# Side-chain swaps in a minibinder against a SnoaL-like protein

The target was a SnoaL-like domain-containing protein from Actinomycetota.

Target sequence: MTRTEDLVEIHQLLAKYAVTITQGDIDGLISVFTPDGTYSAFGSTYTLNRFPELVDAAPKGLFMTGTSLVTLDPDNPDAATGTQPLCFIEHSKHDMRIGYYNDTYVRTDGGWRLKTRAMTFIRRSGEHDSGRPHAVGRPDGDVPAGAAPEAG

Starting binder sequence: GIEELAASARRRLRDKDISAEDGAEVLIELANGFAELDVDEEEVEQEKKAFEELLGEYRKRFPGAKALAEKALYKFQAMNFF

Folding the sequences together gives this model.
Amino acid sequence: MTRTEDLVEIHQLLAKYAVTITQGDIDGLISVFTPDGTYSAFGSTYTLNRFPELVDAAPKGLFMTGTSLVTLDPDNPDAATGTQPLCFIEHSKHDMRIGYYNDTYVRTDGGWRLKTRAMTFIRRSGEHDSGRPHAVGRPDGDVPAGAAPEAG
Amino acid sequence: GIEELAASARRRLRDKDISAEDGAEVLIELANGFAELDVDEEEVEQEKKAFEELLGEYRKRFPGAKALAEKALYKFQAMNFF
Repeated sequence: MTRTEDLVEIHQLLAKYAVTITQGDIDGLISVFTPDGTYSAFGSTYTLNRFPELVDAAPKGLFMTGTSLVTLDPDNPDAATGTQPLCFIEHSKHDMRIGYYNDTYVRTDGGWRLKTRAMTFIRRSGEHDSGRPHAVGRPDGDVPAGAAPEAG
Repeated sequence: GIEELAASARRRLRDKDISAEDGAEVLIELANGFAELDVDEEEVEQEKKAFEELLGEYRKRFPGAKALAEKALYKFQAMNFF
């Protein structure tokens, strides 16, 4: 059952992301990605060589992720995309940050890997939480420009 | 909000007697203050622009404090990593 096995493998890959980043396991986190993989948020794109310092300096807490809605590419059996809900809960004050991951996946000789992960922000809340509704509509899965190797 | 935090940080950075160490701490405090705000996507872009402007002023004033500037930049970037 190759297509069902692909979905299960991708879901396991994303579980590894959430567990390893929660634990601060940098090597485990990096292993989820292709060597040229990227993470993007708020108009910035980061390559894997930036992850050790960024994870070390980032807020610590629990990465609660939902099941990813994965679309297998009907014309390329080695490619897929996905959208995954996310709630990060900071460990001390339990401030929440909610959004979606918008992903591309590729099958490698070692299995499925995350090629690009882009976080679409919905809300950051906490001690200064205004209580106001989010001003923008639900994200449509856009990835900031910068997924190409280099424009120049 | 964003404008008040940025204005306060700007006044402190423009103090003629501020050290490179204290200036970098002002930028780190700004990043931490931004992280506590309830913001949408457009407002986060405003945070980025304000931080980059003030980091630019810091680098011009303290060109030899490269490690301190880089530490402040990494703190700001880390708030977006999740």

All structures and outcomes were computed predictions, and none was confirmed by experiment.

(1) The first candidate combined A78W in the binder's fourth helix with F82V at its C-terminus, and its predicted affinity was lower than that of the starting design, which served as the reference. Neither binder could be placed reliably on the target, so contacts offered no explanation. One swap added considerable bulk and the other removed an aromatic ring, and either could have been responsible.

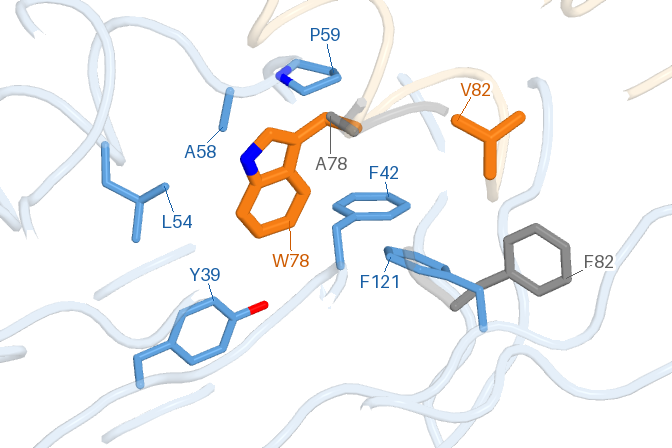
Binder swaps A78W and F82V, with the old binder laid onto the new pose, old side chains in gray, new ones in orange, and target Y39, F42, L54 and F121 among the residues in blue. Throughout, dashed lines are the polar contacts of just the one model drawn; the text counts only contacts that most of the models share.

(2) Pairing A78R with M79E was also predicted to be damaging. Two adjacent nonpolar residues of the fourth helix became charged, which would be costly if they had to be buried. The binding geometry remained uncertain, however, so this was only a possibility.

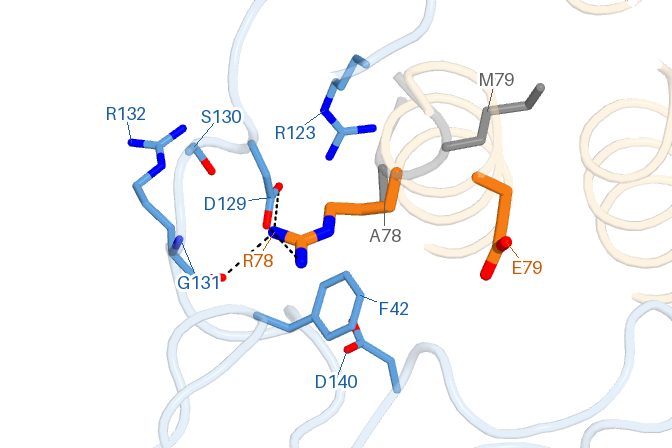
A78R and M79E near target F42, R123, D129 and R132, with the old binder laid onto the new pose.

(3) D38E, in the loop between the binder's second and third helices, was predicted to be tolerated. It kept the negative charge and lengthened the side chain by one methylene group. No dependable binding mode emerged, and the swap was not retained.

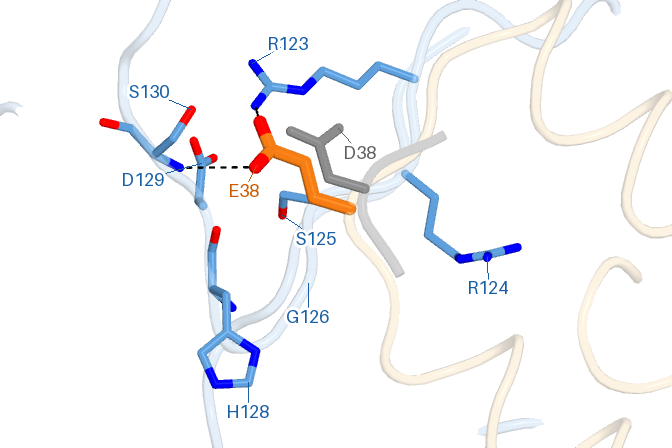
D38E beside target R123, R124, S125 and H128.

(4) With M79W in the fourth helix, predicted affinity was essentially unchanged. Exchanging a flexible thioether for a broad, rigid indole left the binder's placement unresolved, and the starting design remained the reference.

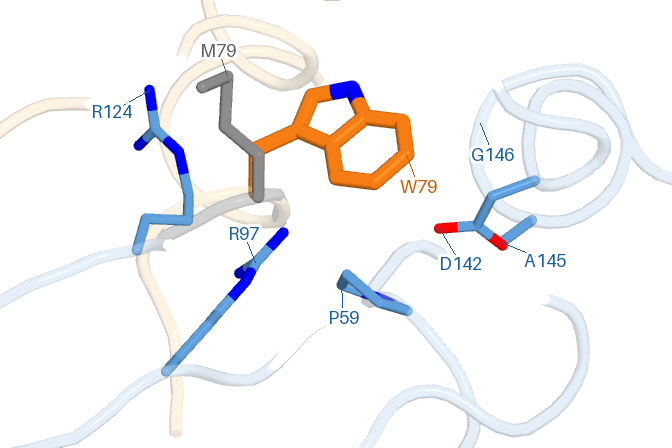
M79W with target P59, R97 and R124 nearby.

(5) E41K in the third helix, together with A78R, gave lower predicted affinity. Both swaps made the binder more positive, the first by reversing a charge. There were no trustworthy contacts from which to judge whether charge or size mattered more.

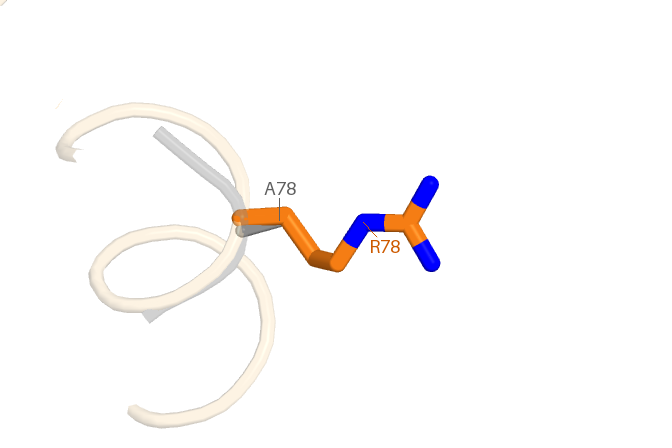
A78R, with the old binder laid onto the new pose and no target residue near enough to be drawn.

(6) The candidate carrying D38N and F82L was predicted to bind about as well as the reference and was set aside. The loop lost a negative charge, while the terminal residue lost its ring but stayed fairly large and hydrophobic. How either side chain met the target was unclear.

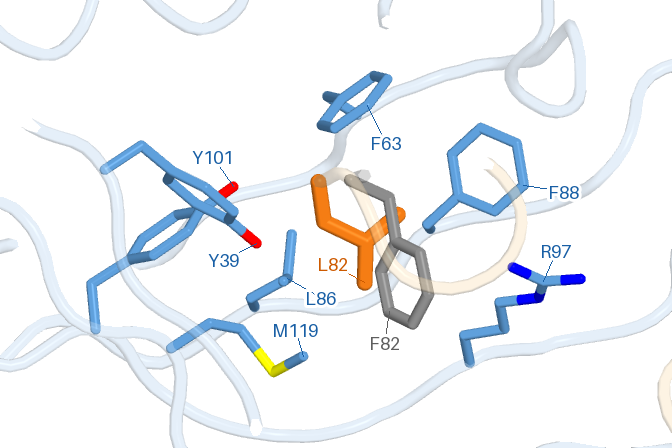
F82L among target Y39, F63, L86, R97 and M119.

(7) L37K and A78R together were predicted to be damaging. They replaced nonpolar residues in the loop and the fourth helix with long cationic ones, again without a reliable model of the complex. Every pairing that enlarged binder A78 had now fared worse, suggesting a need for a small residue there, although each carried a second swap that could have contributed.

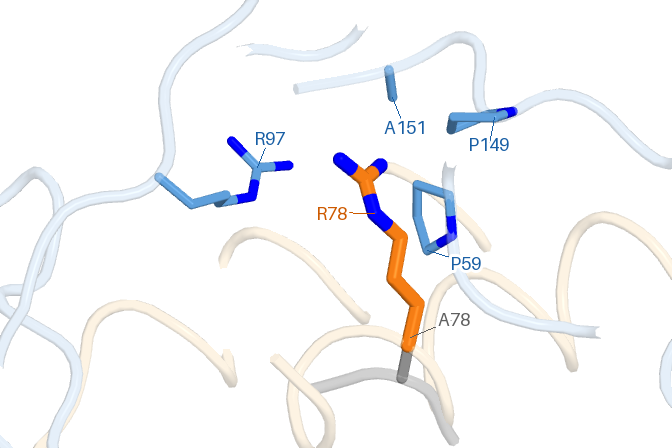
A78R near target P59, R97, P149 and A151, with the old binder laid onto the new pose.

(8) Predicted affinity was lower when E47H in the third helix accompanied Q77A in the fourth. The binder gave up a carboxylate and an amide, both capable of polar interactions, but its position was too uncertain to identify any lost partner.

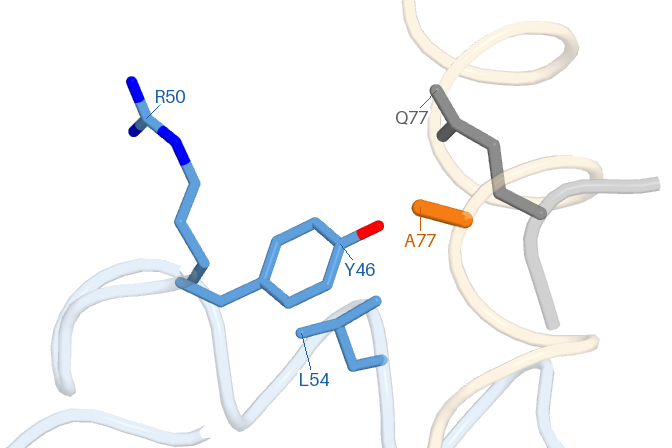
Q77A alongside target Y46, R50 and L54.

(9) V39I, in the loop preceding the third helix, was predicted to be tolerated. Isoleucine preserved valine's branched, hydrophobic character while adding one carbon. This conservative change did not settle the binding mode and was not kept.

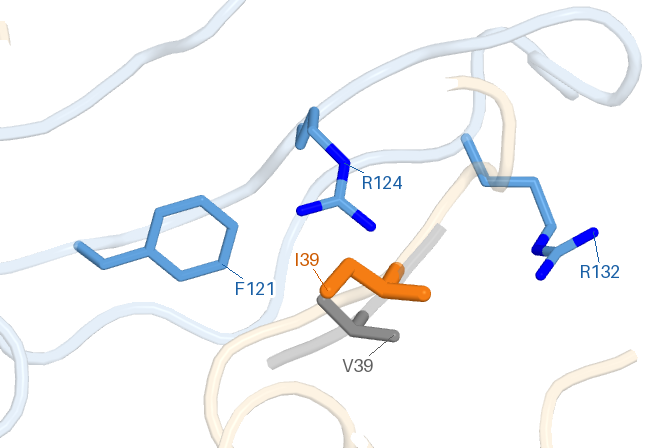
V39I next to target F121, R124 and R132.

(10) E45M in the third helix was predicted to be advantageous, and this candidate became the reference. The binder now adopted a well-defined position, with its M45 lying against target F42. Methionine's flexible, nonpolar side chain can mold itself to an aromatic ring, whereas glutamate would have to shed bound water with little in return. That difference probably explained the gain, which belonged to this swap alone.

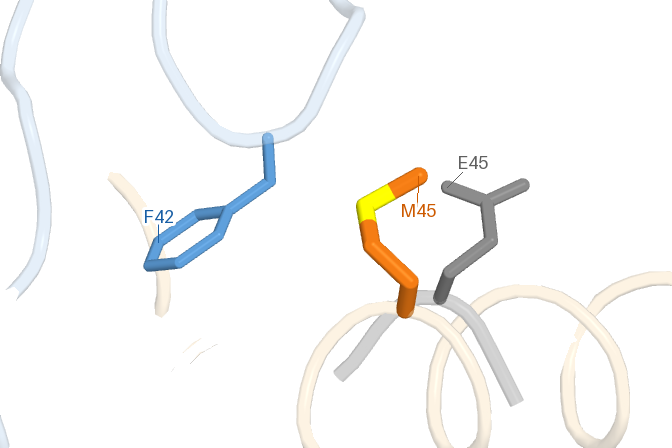
E45M beside target F42.

(11) Adding V44A and E47D, both in the third helix, left predicted affinity about the same, and neither was carried forward. Binder A44 still rested on target F42 and F121, and binder D47 kept the salt bridge to target R124. In the adjoining loop, binder L37 and V39 gained contact with target S130 and F121, respectively. The shorter side chains apparently did much the same work, perhaps helped by this extra packing.

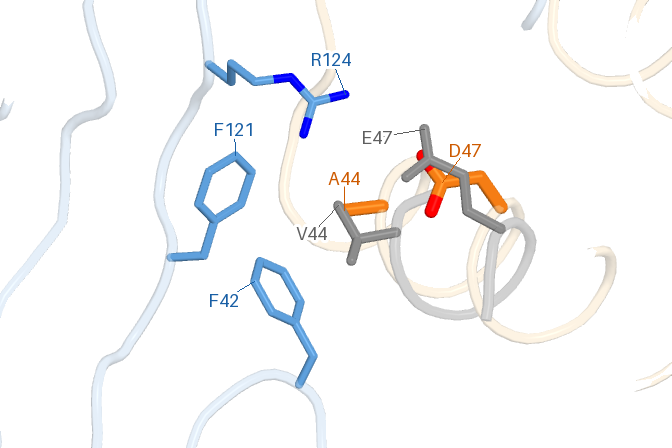
V44A and E47D with target F42, F121 and R124.

(12) E36S at the end of the second helix, combined with D38L in the loop, was predicted to be damaging. In the reference, binder E36 formed a salt bridge with target K93 and main-chain hydrogen bonds with target E127 and H128, despite lying near the like charge of E127. Binder D38 paired with target R123 and leaned on target S125. With both carboxylates gone, the binder could no longer be placed reliably, suggesting that one or both salt bridges helped to orient it.

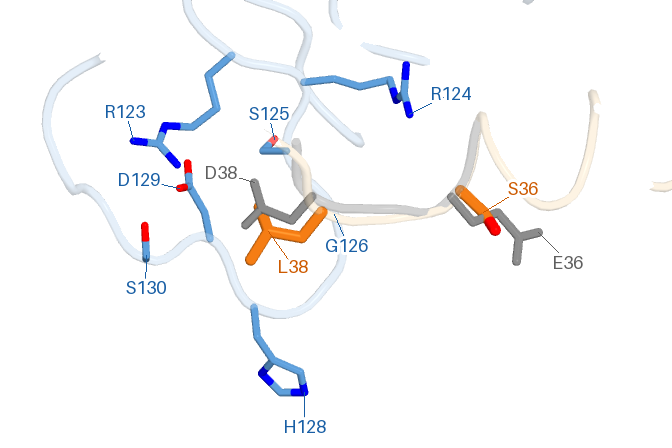
E36S and D38L near target R123, R124, S125 and H128.

(13) E36Y with L37E was predicted to be tolerated, and the reference stood. Binder Y36 lost the salt bridge to target K93 and only grazed the surface around target D95 and E127. Binder E37 kept leucine's backbone hydrogen bond to target R124 and replaced its packing against target H128 with a hydrogen bond. Binder V39 and M79 also came to rest on target F121 and P59, respectively. These gains may have offset the loss, so an acid at binder position 36 did not appear indispensable.

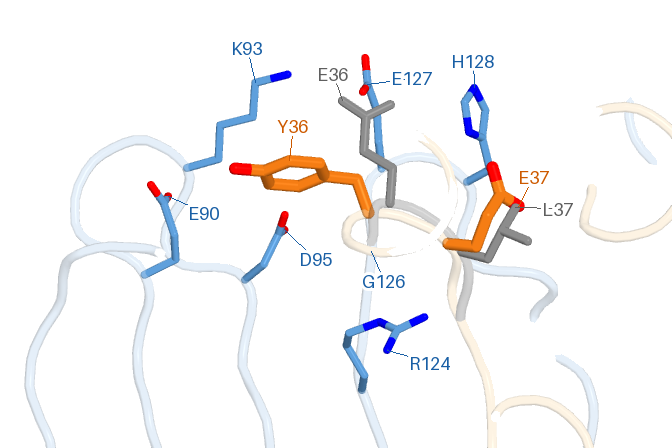
E36Y and L37E among target K93, D95, R124, E127 and H128.

(14) Y74V and M79N, both in the fourth helix, gave much higher predicted affinity and joined E45M in the reference. Binder Y74 had lain against target R50, whereas the smaller valine met target E53. Binder M79 had made a backbone hydrogen bond to target R97, while the asparagine only brushed target A57, P59 and R97.

Elsewhere, hydrogen bonds formed from binder K48 to target S44 and from binder K75 to the backbone of target A57. Binder E36 lost its main-chain bonds to target E127 and H128, and binder E70 came close to the like charge of target E53. Reduced bulk may have let the helices settle more favorably, but the contributions of the two swaps could not be separated.

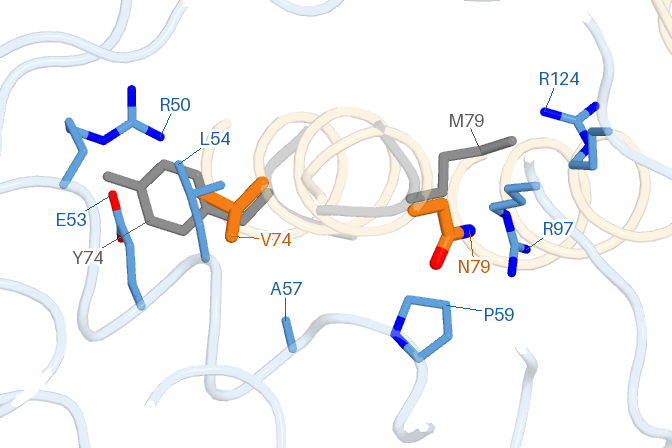
Y74V and M79N with target R50, E53, A57, P59 and R97.

(15) The combination of K75L and N80H in the fourth helix lowered predicted affinity. Lacking lysine's amino group, binder L75 could not donate a hydrogen bond to the backbone of target A57 and made only glancing contact. Binder H80 sat against target F42, as the asparagine had. Binder F82 gained a backbone hydrogen bond to target Y101, but binder E41 parted from target F42 and binder K48 from target S44. The losses plausibly outweighed the gain, though neither swap could be singled out.

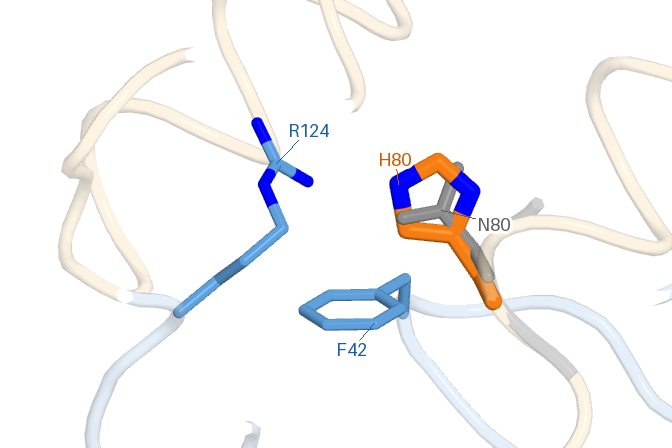
N80H near target F42 and R124.

(16) E43G in the third helix and E70H in the fourth were together predicted to be strongly advantageous, and both entered the reference. Binder position 43 had no consistent target contact before or after. At position 70, a glutamate close to the negatively charged target E53 gave way to a histidine that hydrogen-bonded to it. Turning repulsion into attraction was the most evident explanation, although an indirect effect of the glycine could not be excluded.

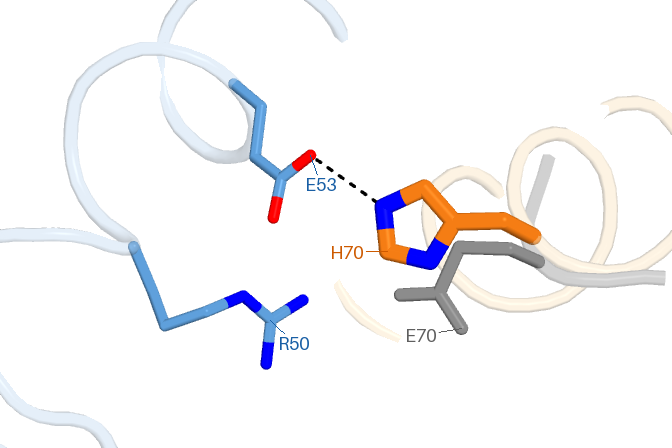
E70H beside target R50 and E53.

(17) For M45G with K75Q, predicted affinity was lower. Binder Q75 preserved the hydrogen bond to the backbone of target A57, but binder G45 had no side chain to lay on target F42. Binder E41 also lost contact with target F42 and F121, and the bond from binder K48 to target S44 disappeared. Given the earlier benefit of E45M alone, removing the methionine was the likelier cause, although the lost charge at position 75 may have contributed.

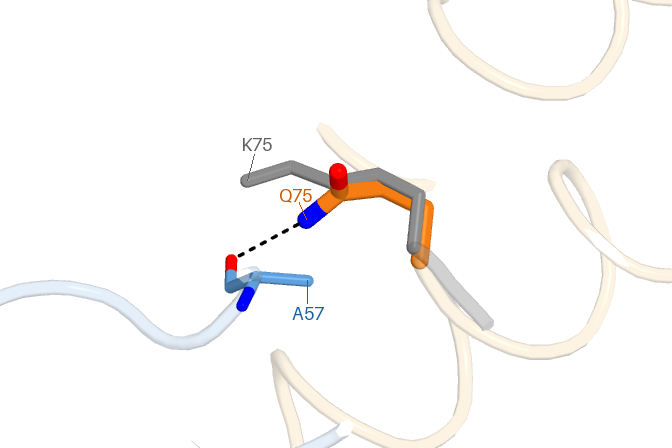
K75Q next to target A57.

(18) F34Y in the second helix and V44H in the third were predicted to be damaging as a pair. Binder Y34 retained the backbone hydrogen bond to target R124. Binder V44 had touched both F42 and F121 of the target, whereas histidine reached only F42. Binder D38 and V39 lost their packing against target S125 and R124, respectively, and binder K48 lost its bond to target S44. A larger, more polar residue at position 44 may have fitted poorly against the aromatic pair, but the added hydroxyl at position 34 could also have disturbed the binder.

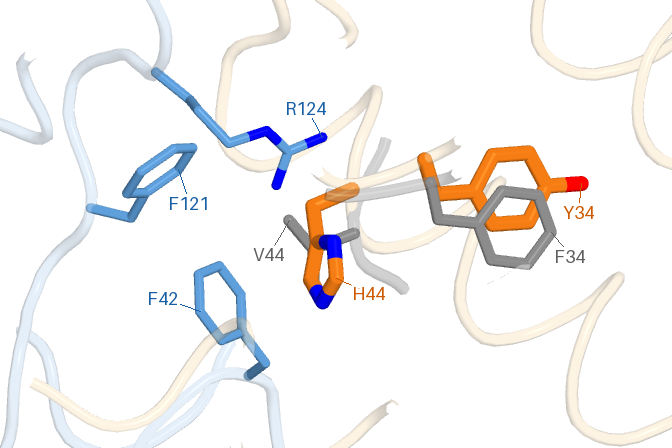
F34Y and V44H with target F42, F121 and R124.

The best design overall was candidate 16, which carried E43G, E45M, E70H, Y74V and M79N. Its modelled interface was well defined, and its predicted affinity was much higher than that of the starting design.

Final binder sequence: GIEELAASARRRLRDKDISAEDGAEVLIELANGFAELDVDEEGVMQEKKAFEELLGEYRKRFPGAKALAHKALVKFQANNFF

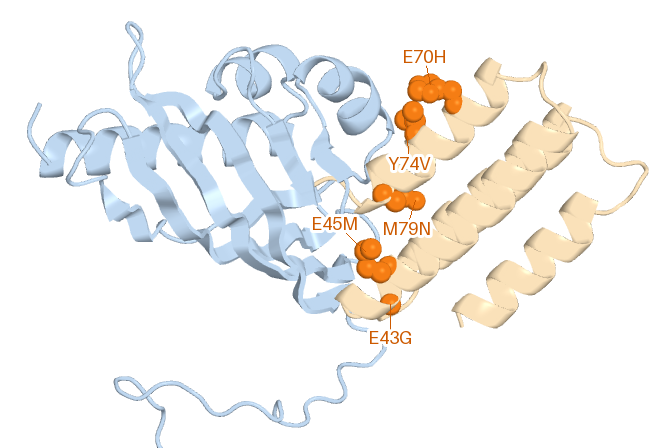
The whole final complex, with the target in pale blue, the binder in pale orange and the side chains that differ from the start as orange spheres.

The predictions favored nonpolar contact with target F42 and F121. Binder E41 and V44 lay against both rings, while binder M45 and N80 met F42. Methionine at position 45 had the most direct support, and a small hydrophobic residue, valine or alanine, suited position 44. The binder's aromatic C-terminus extended this surface: F81 nestled against target Y39, Y46, F51 and L54, and F82 against target F63, L86, R97, M119 and F121.

Where the target was basic, the favored design presented acids, with binder E36, D38 and E47 pairing with target K93, R123 and R124, respectively. Target R124 also formed hydrogen bonds with the binder's backbone at positions 34, 35, 37 and 39, so the shape of that segment probably mattered too.

Along the fourth helix, the predictions favored compact residues at positions 74 and 78, the latter fitting against target L54, A57 and A58. Polar side chains completed the interface, with hydrogen bonds from binder H70 to target E53, binder K75 to the backbone of target A57, binder Q77 to target R50 and, in the third helix, binder K48 to target S44. On evidence drawn mostly from paired swaps, the changes to avoid were bulk at binder position 78, glutamate or glycine at 45, histidine at 44, leucine at 75, an acid at 70, and the joint loss of the acids at 36 and 38.